Designing a nanobody against a mycobacterial cullin

The target was a Mycobacterium protein annotated as a cullin, a subunit of E3 ubiquitin ligase, or possibly one domain of it. Its binding site consisted mostly of strands and loops, offering exposed backbone, a small hydrophobic patch and several charged side chains.

Target sequence: MRALLPFADGRAESAMESEARLVMIDRGLPLPELQHPIVGRDGELWRVDFAWPTTRLAAEYESIDWHVGREAMLRDKTRWAKIQELGWTIIPIVVDDVRREPDRLADRIATHLNRPRLAS

Starting nanobody: QVQLVESGGGLVQAGGSLTLSCVASGRTFSTYHMGWFRQAPGKEREFVAAISWSGGSTNYADSVKGRFTISRDDAKNTVYLQMNSLKPEETAVYYCAAWNLRRGGRYLGPPDYWGQGTQVTVSS

Co-folded model of the target and the binder:
């Protein structure tokens, strides 16, 4: 809904994050940590939408707005790269995952949660 | 606005254990992510461990995972770092740090507050 984005950019993303979390709950996935901090070697803190820290799995809602500007897109690509270099797997969630294919989304998350962390 | 005071550092033999404590002043402790960093002489400060405001999520550097445990006690405004199986290369000044999570978004930057540091020396 376009009307929610201008005054509640973080709220619109929070609403979609809430819908995604409900998909996870409704399908019996382990409860993720919300807004989980990940710290790099230089002390920079990033926050991921959903995390299962024991498996180093994260999931993030990908809104259209983060693709609007080149600088914002480059910052997000850099952030994902640094988080992955710290040993995390990050699953993107888009609106169709939540609203059209929630069972498939849950299956993707469950598959990643059931895989043991590789030694390395 | 927030002061962080570390304690518990000292000299310990390789393979030994040590518990660091960090007491935070003020009423905002329960709203901060807390963490530990360390800096050996001539090296850059590096991340060691962090714990979420709720205590439900922890994050560790690969080099310490399985040996170090971070915890928090909100009633005492204190964060702890239990360090087991210590190695000589872990000799460093250990700093307590806090990030204010009220700044929204996916990037919060470096810690907002730092302690003065406490020296840990691991003898071989």
């Amino acid at each position: 809904m376009r009307a929610l984005l201008p005054f509640a950019d973080g709220r619109a993303e929070s609403a979609m994050e809430s819908e995604a979390r409900l998909v996870m709950i409704d399908r019996g996935l382990p409860l993720p940590e919300l807004q989980h901090p990940i710290v790099g070697r230089d002390g920079e803190l990033w926050r991921v939408d959903f995390a299962w820290p024991t498996t180093r799995l994260a999931a993030e809602y990908e809104s259209i707005d983060w693709h609007v500007g080149r600088e914002a897109m480059l910052r997000d690509k850099t952030r994902w790269a640094k988080i992955q270099e710290l040993g995390w797997t990050i699953i993107p969630i888009v609106v169709d995952d939540v609203r059209r294919e929630p069972d498939r989304l849950a299956d993707r998350i469950a598959t990643h949660l059931n895989r043991p962390r590789l030694a390395s | 606005q927030v002061q962080l005071v570390e304690s518990g550092g000292g000299l310990v033999q390789a393979g030994g254990s040590l518990t660091l404590s960090c007491v935070a002043s003020g009423r905002t402790f329960s709203t901060y992510h807390m963490g530990w960093f360390r800096q050996a002489p001539g090296k850059e400060r590096e991340f060691v461990a962090a714990i979420s405001w709720s205590g439900g999520s922890t994050n560790y550097a690969d080099s310490v995972k399985g040996r170090f445990t971070i915890s928090r006690d909100d009633a005492k405004n204190t964060v702890y770092l239990q360090m087991n199986s210590l190695k000589p290369e872990e000799t460093a000044v250990y700093y307590c740090a806090a990030w204010n999570l009220r700044r929204g978004g996916r990037y919060l930057g470096p810690p907002d507050y730092w302690g003065q540091g406490t020296q840990v020396t691991v003898s071989s």

All structures and outcomes here were computed, and none was confirmed by experiment.

In the starting model, the binder's CDR3 loop ran along a target strand, making backbone hydrogen bonds with target Leu45 and Arg47. Binder Phe37, Phe47 and Trp99 gathered around target Val39, while binder Arg106 reached target Asp49 and Glu60. Residues are numbered sequentially along each chain, without an antibody scheme.

1. With Y107N/P110K, the predicted affinity of the binder for the target rose. In CDR3, Tyr107 had lain against target Glu44 and Trp46 and hydrogen-bonded to Glu44; the smaller Asn107 bonded to Trp46 instead. Lys110, like the proline before it, only grazed the target, though near Asp42, where a positive charge may have helped. Either replacement could have produced the gain, and the pair became the current lead.

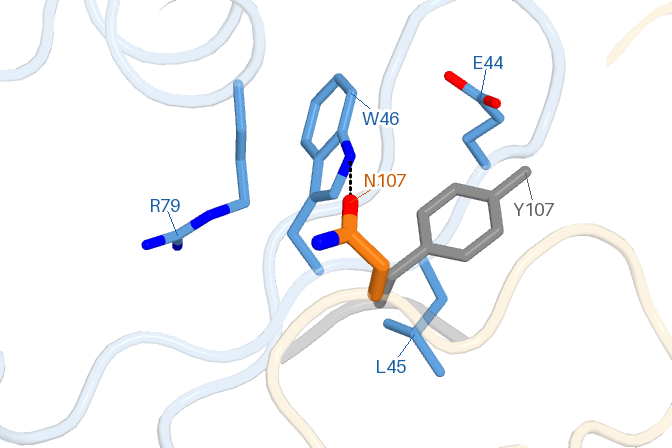
Y107N, with the old side chain in gray, the new one in orange, and target Glu44, Leu45, Trp46 and Arg79 in blue. These views use one predicted model apiece and draw its polar contacts as dashes; the text follows the consensus of the predictions, so the two can differ.

2. The G55R/R103K replacements boosted predicted affinity. In CDR2, Gly55 had made no lasting contact, whereas Arg55 rested against target Glu33, a plausible match of opposite charges. Neither arginine nor lysine at CDR3 position 103 held a steady contact in this comparison, so Arg55 was the likelier contributor, although it was not tested alone. Both joined the current lead.

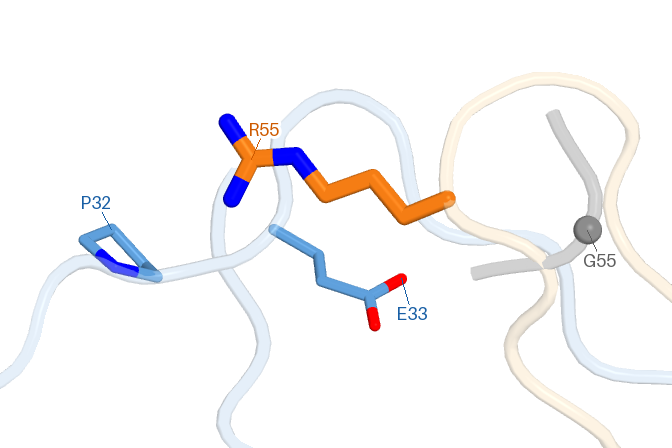
G55R beside target Pro32 and Glu33, with the old binder laid onto the new pose.

3. The L101Y/R106L/G109L variant was predicted to bind far worse and was discarded. It could not be placed reliably, leaving only the old CDR3 contacts as clues. Leucine could not reproduce the salt bridges from Arg106 to target Asp49 and Glu60. Added bulk at binder positions 101 and 109 may also have disturbed their backbone bonds to target Arg47 and Leu45.

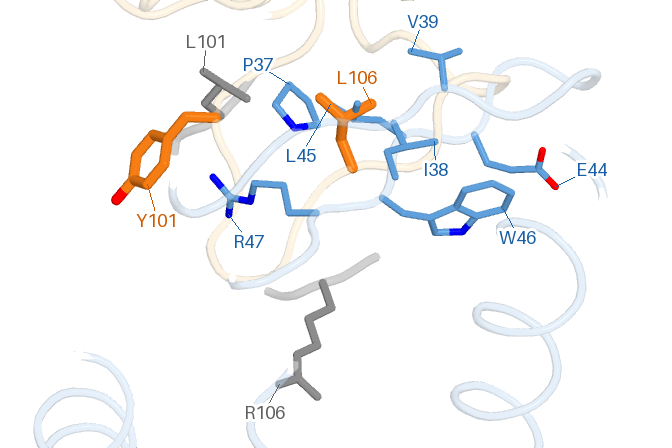
R106L and L101Y laid onto the earlier pose, near target Pro37, Leu45 and Arg47.

4. With L101I/R102S, predicted affinity stayed about where it was. Binder Leu101 had made a backbone hydrogen bond to target Arg47, while Ile101 merely brushed target Leu45 and Arg47, suggesting that the bond was dispensable. Binder position 102 had no stable partner before or after. The current lead was kept.

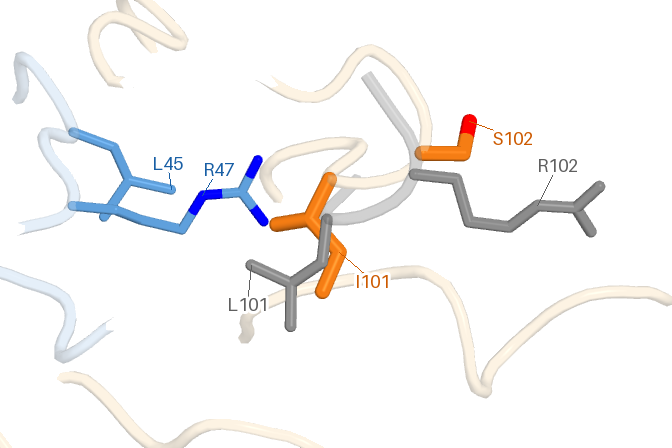
L101I and R102S with target Leu45 and Arg47.

5. The L108I/G109Y replacements severely compromised predicted affinity and were dropped. Binder Leu108 and Gly109 had both paired with the backbone of target Leu45, and the variant had no dependable pose. Such close pairing may have left little room for a tyrosine in place of glycine, though the isoleucine's share was unknown.

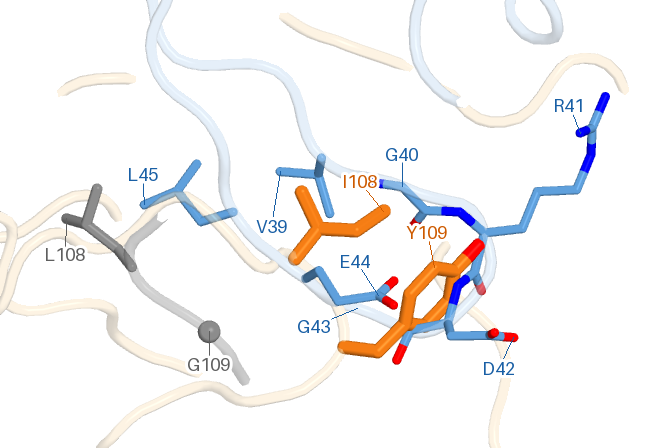
L108I and G109Y laid onto the earlier pose, along target Val39 through Leu45.

6. The G105D/L108T/G109R variant bound far worse in the prediction, settled on no clear pose and was set aside. It put side chains on two CDR3 glycines whose backbones had bonded to target Arg47 and Leu45. It also put a small polar residue where binder Leu108 had covered those same residues. Any of these could have unsettled the loop.

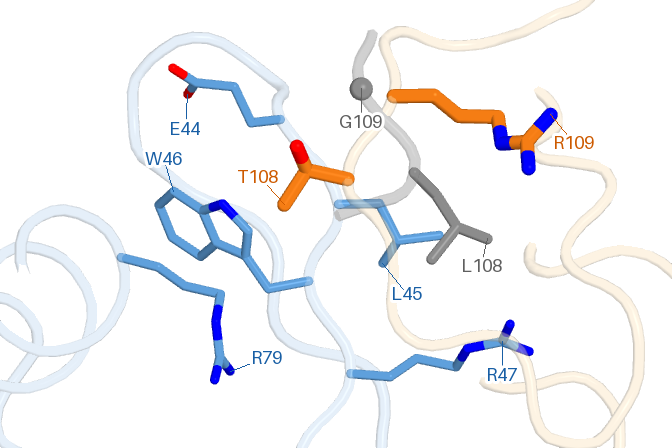
L108T and G109R laid onto the earlier pose, near target Leu45, Trp46 and Arg47.

7. With S52R/L101F/N107D, modelled affinity hardly moved. In CDR2, Arg52 reached target Pro37 and the backbone of Gln35, where serine had held nothing. Binder Phe101 spread over target Pro37, Leu45 and Arg47, while Asp107 still touched target Trp46 but lost the asparagine's hydrogen bond. Gains and losses may have cancelled, and the current lead stood.

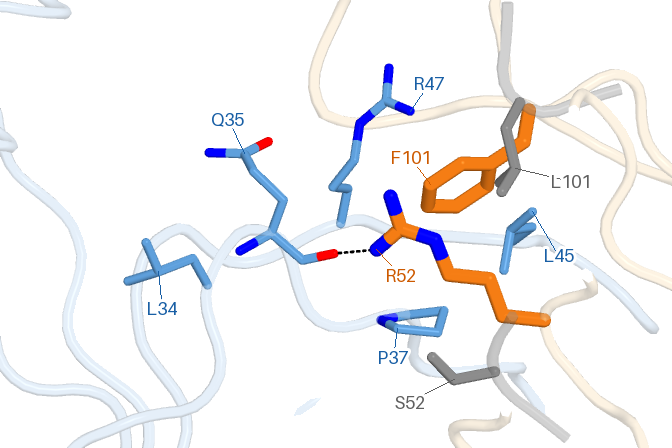
L101F and S52R with target Gln35, Pro37, Leu45 and Arg47.

8. The S52R/R106L replacements sharply reduced predicted affinity, gave no trustworthy pose and were rejected. Because S52R had been tolerated in step 7, albeit with other partners, suspicion fell on the loss of binder Arg106. Leucine could neither pair with target Asp49 and Glu60 nor offer a side-chain hydrogen bond to the backbone of target Tyr61.

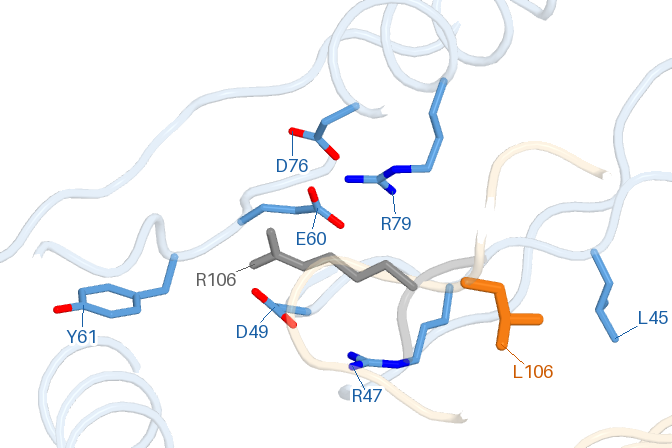
R106L with target Asp49, Glu60, Tyr61 and Arg79.

9. The S57F/R106H variant was predicted to bind worse and was not kept. In CDR2, Phe57 leaned on target Glu33 and His36, which serine had only skimmed. Binder His106 retained the backbone pairing with target Arg47 and hydrogen-bonded to Asp49, but the salt bridges and the bond to target Tyr61 were gone. The shorter, mostly neutral histidine seemed only a partial substitute for arginine.

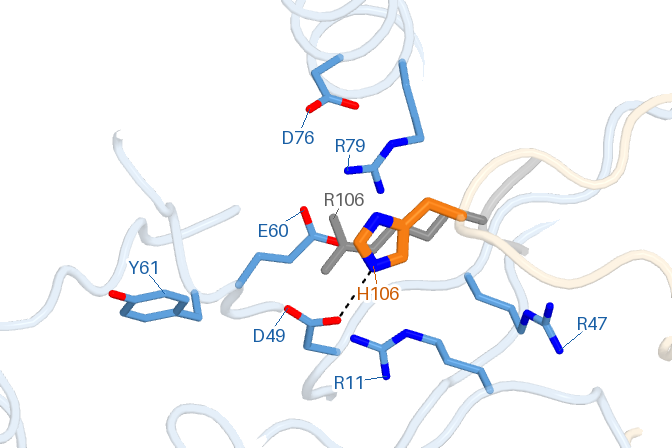
R106H with target Arg47, Asp49, Glu60 and Arg79.

10. With S57D/W99G/G105F, predicted affinity fell steeply, and no reliable pose emerged. Glycine removed the large CDR3 ring of Trp99, which had covered target Val39 and Leu45. Binder Asp57 may also have been repelled by target Glu33, and Phe105 may have crowded the loop near target Arg47. These causes could not be separated, and the current lead stayed.

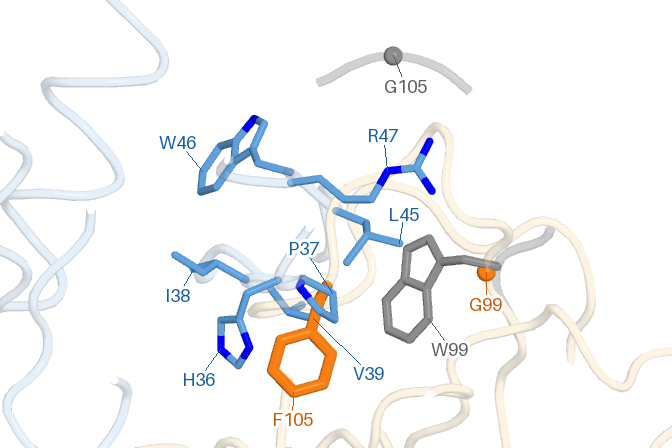
W99G and G105F laid onto the earlier pose, near target Val39, Leu45 and Arg47.

11. The G105K/P111L replacements greatly weakened computed affinity and were abandoned. Binder Lys105 kept the backbone bond to target Arg47. Leu111 paired with the backbone of target Gly43, which proline had scarcely touched, and met target Leu45. However, the binder shifted, and its His33 lost hold of target Pro37 and Leu45. The glycine and proline may have maintained a loop shape worth more than the new contacts.

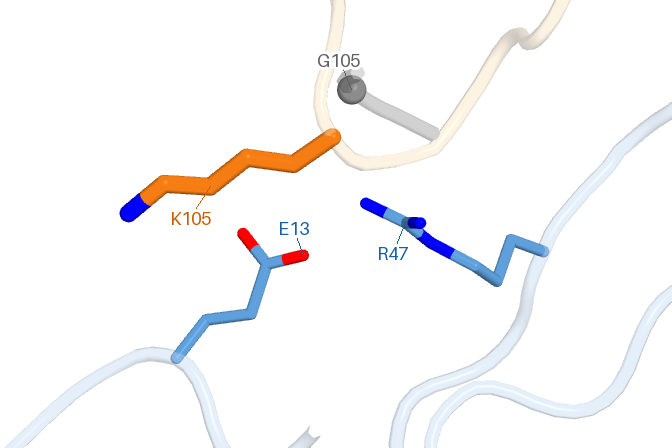
G105K with target Glu13 and Arg47.

12. The A50I/N59S variant was expected to bind far worse, so the current lead remained. In CDR2, Ala50 had lightly touched target Val39, whereas Ile50 pressed on target Pro37, which binder His33 no longer reached. Binder position 59 made only glancing contacts either way. Crowding was possible, but these small changes did not explain so large a loss.

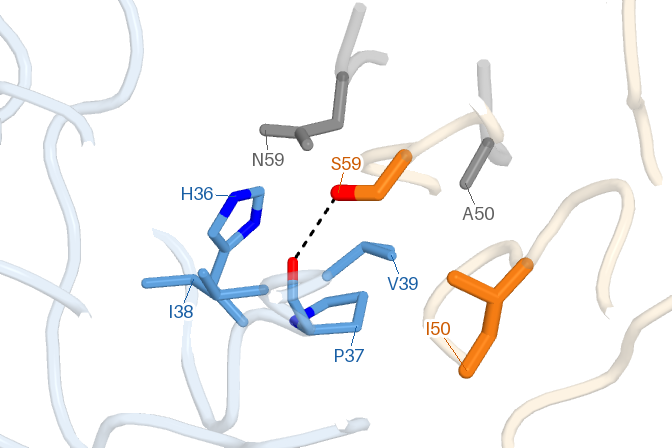
N59S and A50I with target His36 through Val39.

13. With L108V/K110R, predicted affinity was essentially unchanged. Binder Val108 preserved leucine's backbone pairing with target Leu45 and its packing against Leu45 and Arg47, suggesting that a smaller hydrophobic residue could serve. Arg110 formed a salt bridge with target Asp42, which lysine had simply rested against, while binder Asn107 lost its packing on target Trp46. Neither replacement was carried forward.

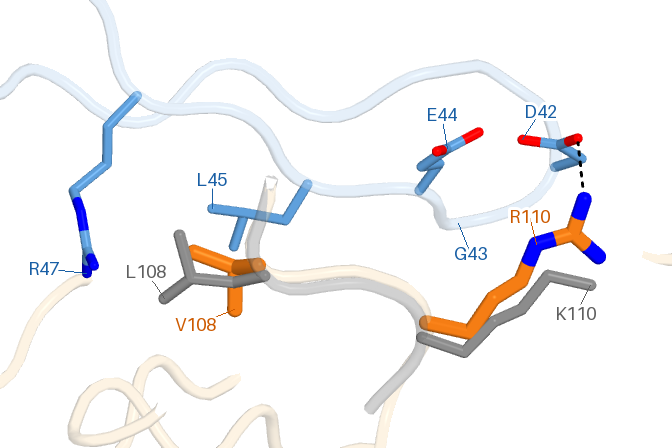
L108V and K110R with target Asp42, Leu45 and Arg47.

14. The S52E/L108D replacements badly compromised modelled affinity and were discarded. Binder Glu52, like serine, found no steady partner. Asp108 gave up leucine's contacts with target Leu45 and Arg47 and lay against target Arg75 in a shifted pose, in which binder Trp99 also left target Val39. A charged group probably suited the leucine's nonpolar seat poorly.

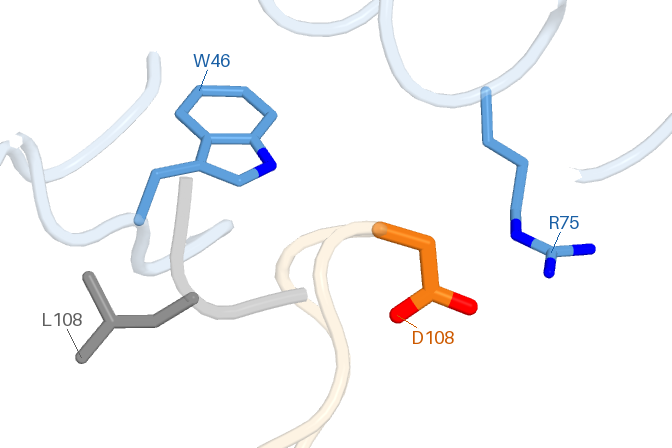
L108D with target Trp46 and Arg75, with the old binder laid onto the new pose.

15. The G105T/L108N variant was predicted to bind far worse, lacked a convincing pose and was dropped. As in step 6, a polar residue replaced the binder leucine that had covered target Leu45, and binder position 105, near target Arg47, lost the flexibility of glycine. Either change might have been enough.

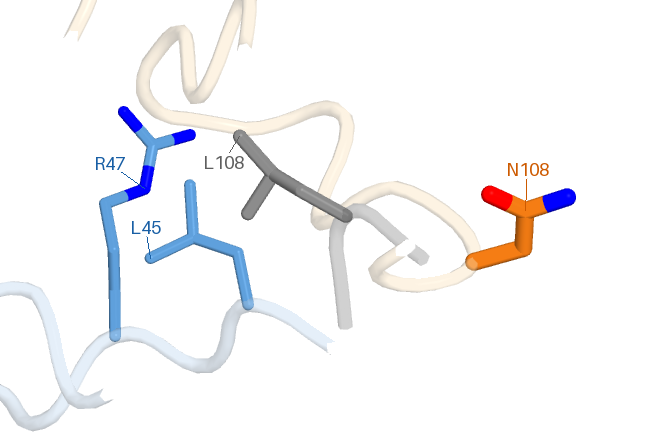
L108N laid onto the earlier pose, beside target Leu45 and Arg47.

16. With W99S/R106M, computed affinity dropped sharply, and the binder could not be positioned with confidence. Serine was presumably too small to cover target Val39 and Leu45 as Trp99 had. Methionine offered much of the length of Arg106 but no charge for target Asp49 and Glu60. The current lead was retained.

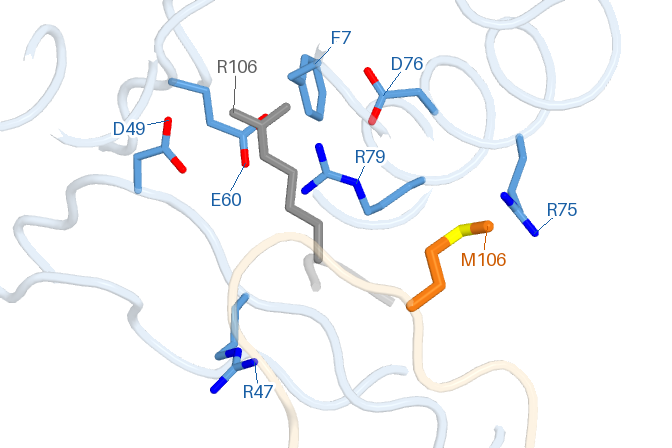
R106M laid onto the earlier pose, near target Asp49, Glu60 and Arg79.

17. The H33D/S54P/R102S replacements boosted predicted affinity and were adopted. In CDR1, His33 had rested on target Pro37 and Leu45, whereas Asp33 formed a salt bridge with target Arg47. Binder positions 54 and 102 had no lasting contacts before or after, though proline may have stiffened CDR2. Target Arg47 gained a bond to the backbone of binder Trp53 and lost the one to Gly105. The salt bridge was a plausible cause of the gain, but no variant isolated it.

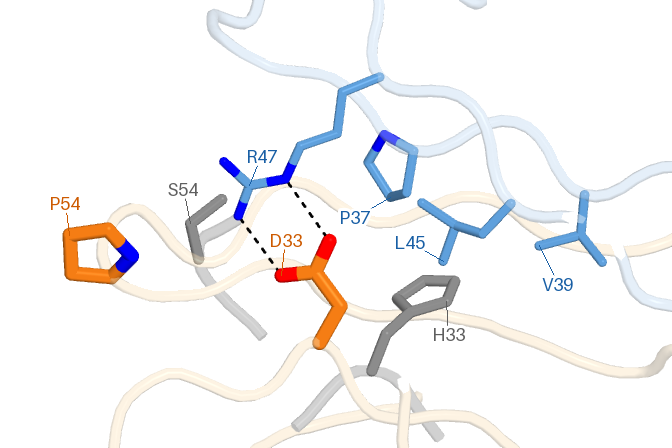
H33D and S54P with target Pro37, Val39, Leu45 and Arg47.

The best design came from step 17 and carried H33D/S54P/G55R/R102S/R103K/Y107N/P110K. It was predicted to bind far better than the starting nanobody, and its interface was modelled with confidence.

Final sequence: QVQLVESGGGLVQAGGSLTLSCVASGRTFSTYDMGWFRQAPGKEREFVAAISWPRGSTNYADSVKGRFTISRDDAKNTVYLQMNSLKPEETAVYYCAAWNLSKGGRNLGKPDYWGQGTQVTVSS

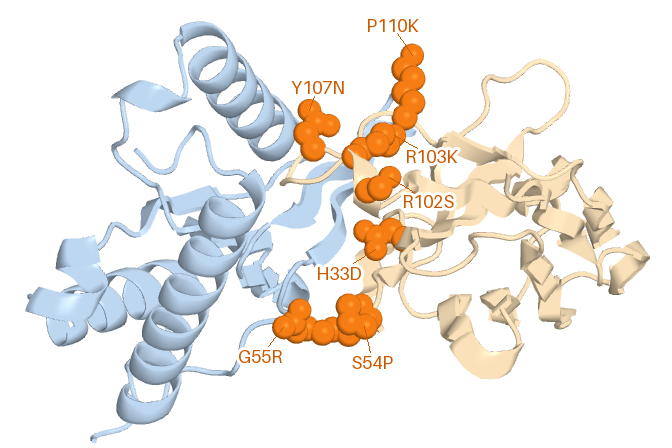
The final complex, with the target in pale blue, the binder in pale orange and the side chains that differ from the start as orange spheres.

For this target, the predictions favored a CDR3 whose positions 106, 108 and 109 paired with the backbone of target Leu45 and Arg47. They preferred arginine at 106 for target Asp49, Glu60 and Glu62, leucine or valine at 108 over target Leu45, and glycine at 105 and 109, although those glycines were only ever replaced alongside other residues. The best design also kept binder Trp99 and the untested framework residues Phe37 and Phe47 as an aromatic cover for target Val39.

Around that core, predicted gains came with combinations that included complementary charges: binder Asp33 by target Arg47, Arg55 near target Glu33 and Leu34, and Lys110 near target Asp42. Binder positions 101 and 102 appeared more forgiving. The predictions argued against removing the charge at 106, shrinking Trp99, making 108 polar, adding bulk at 105 or 109, or combining A50I with N59S, and they did not reward new contacts that came with a displaced pose.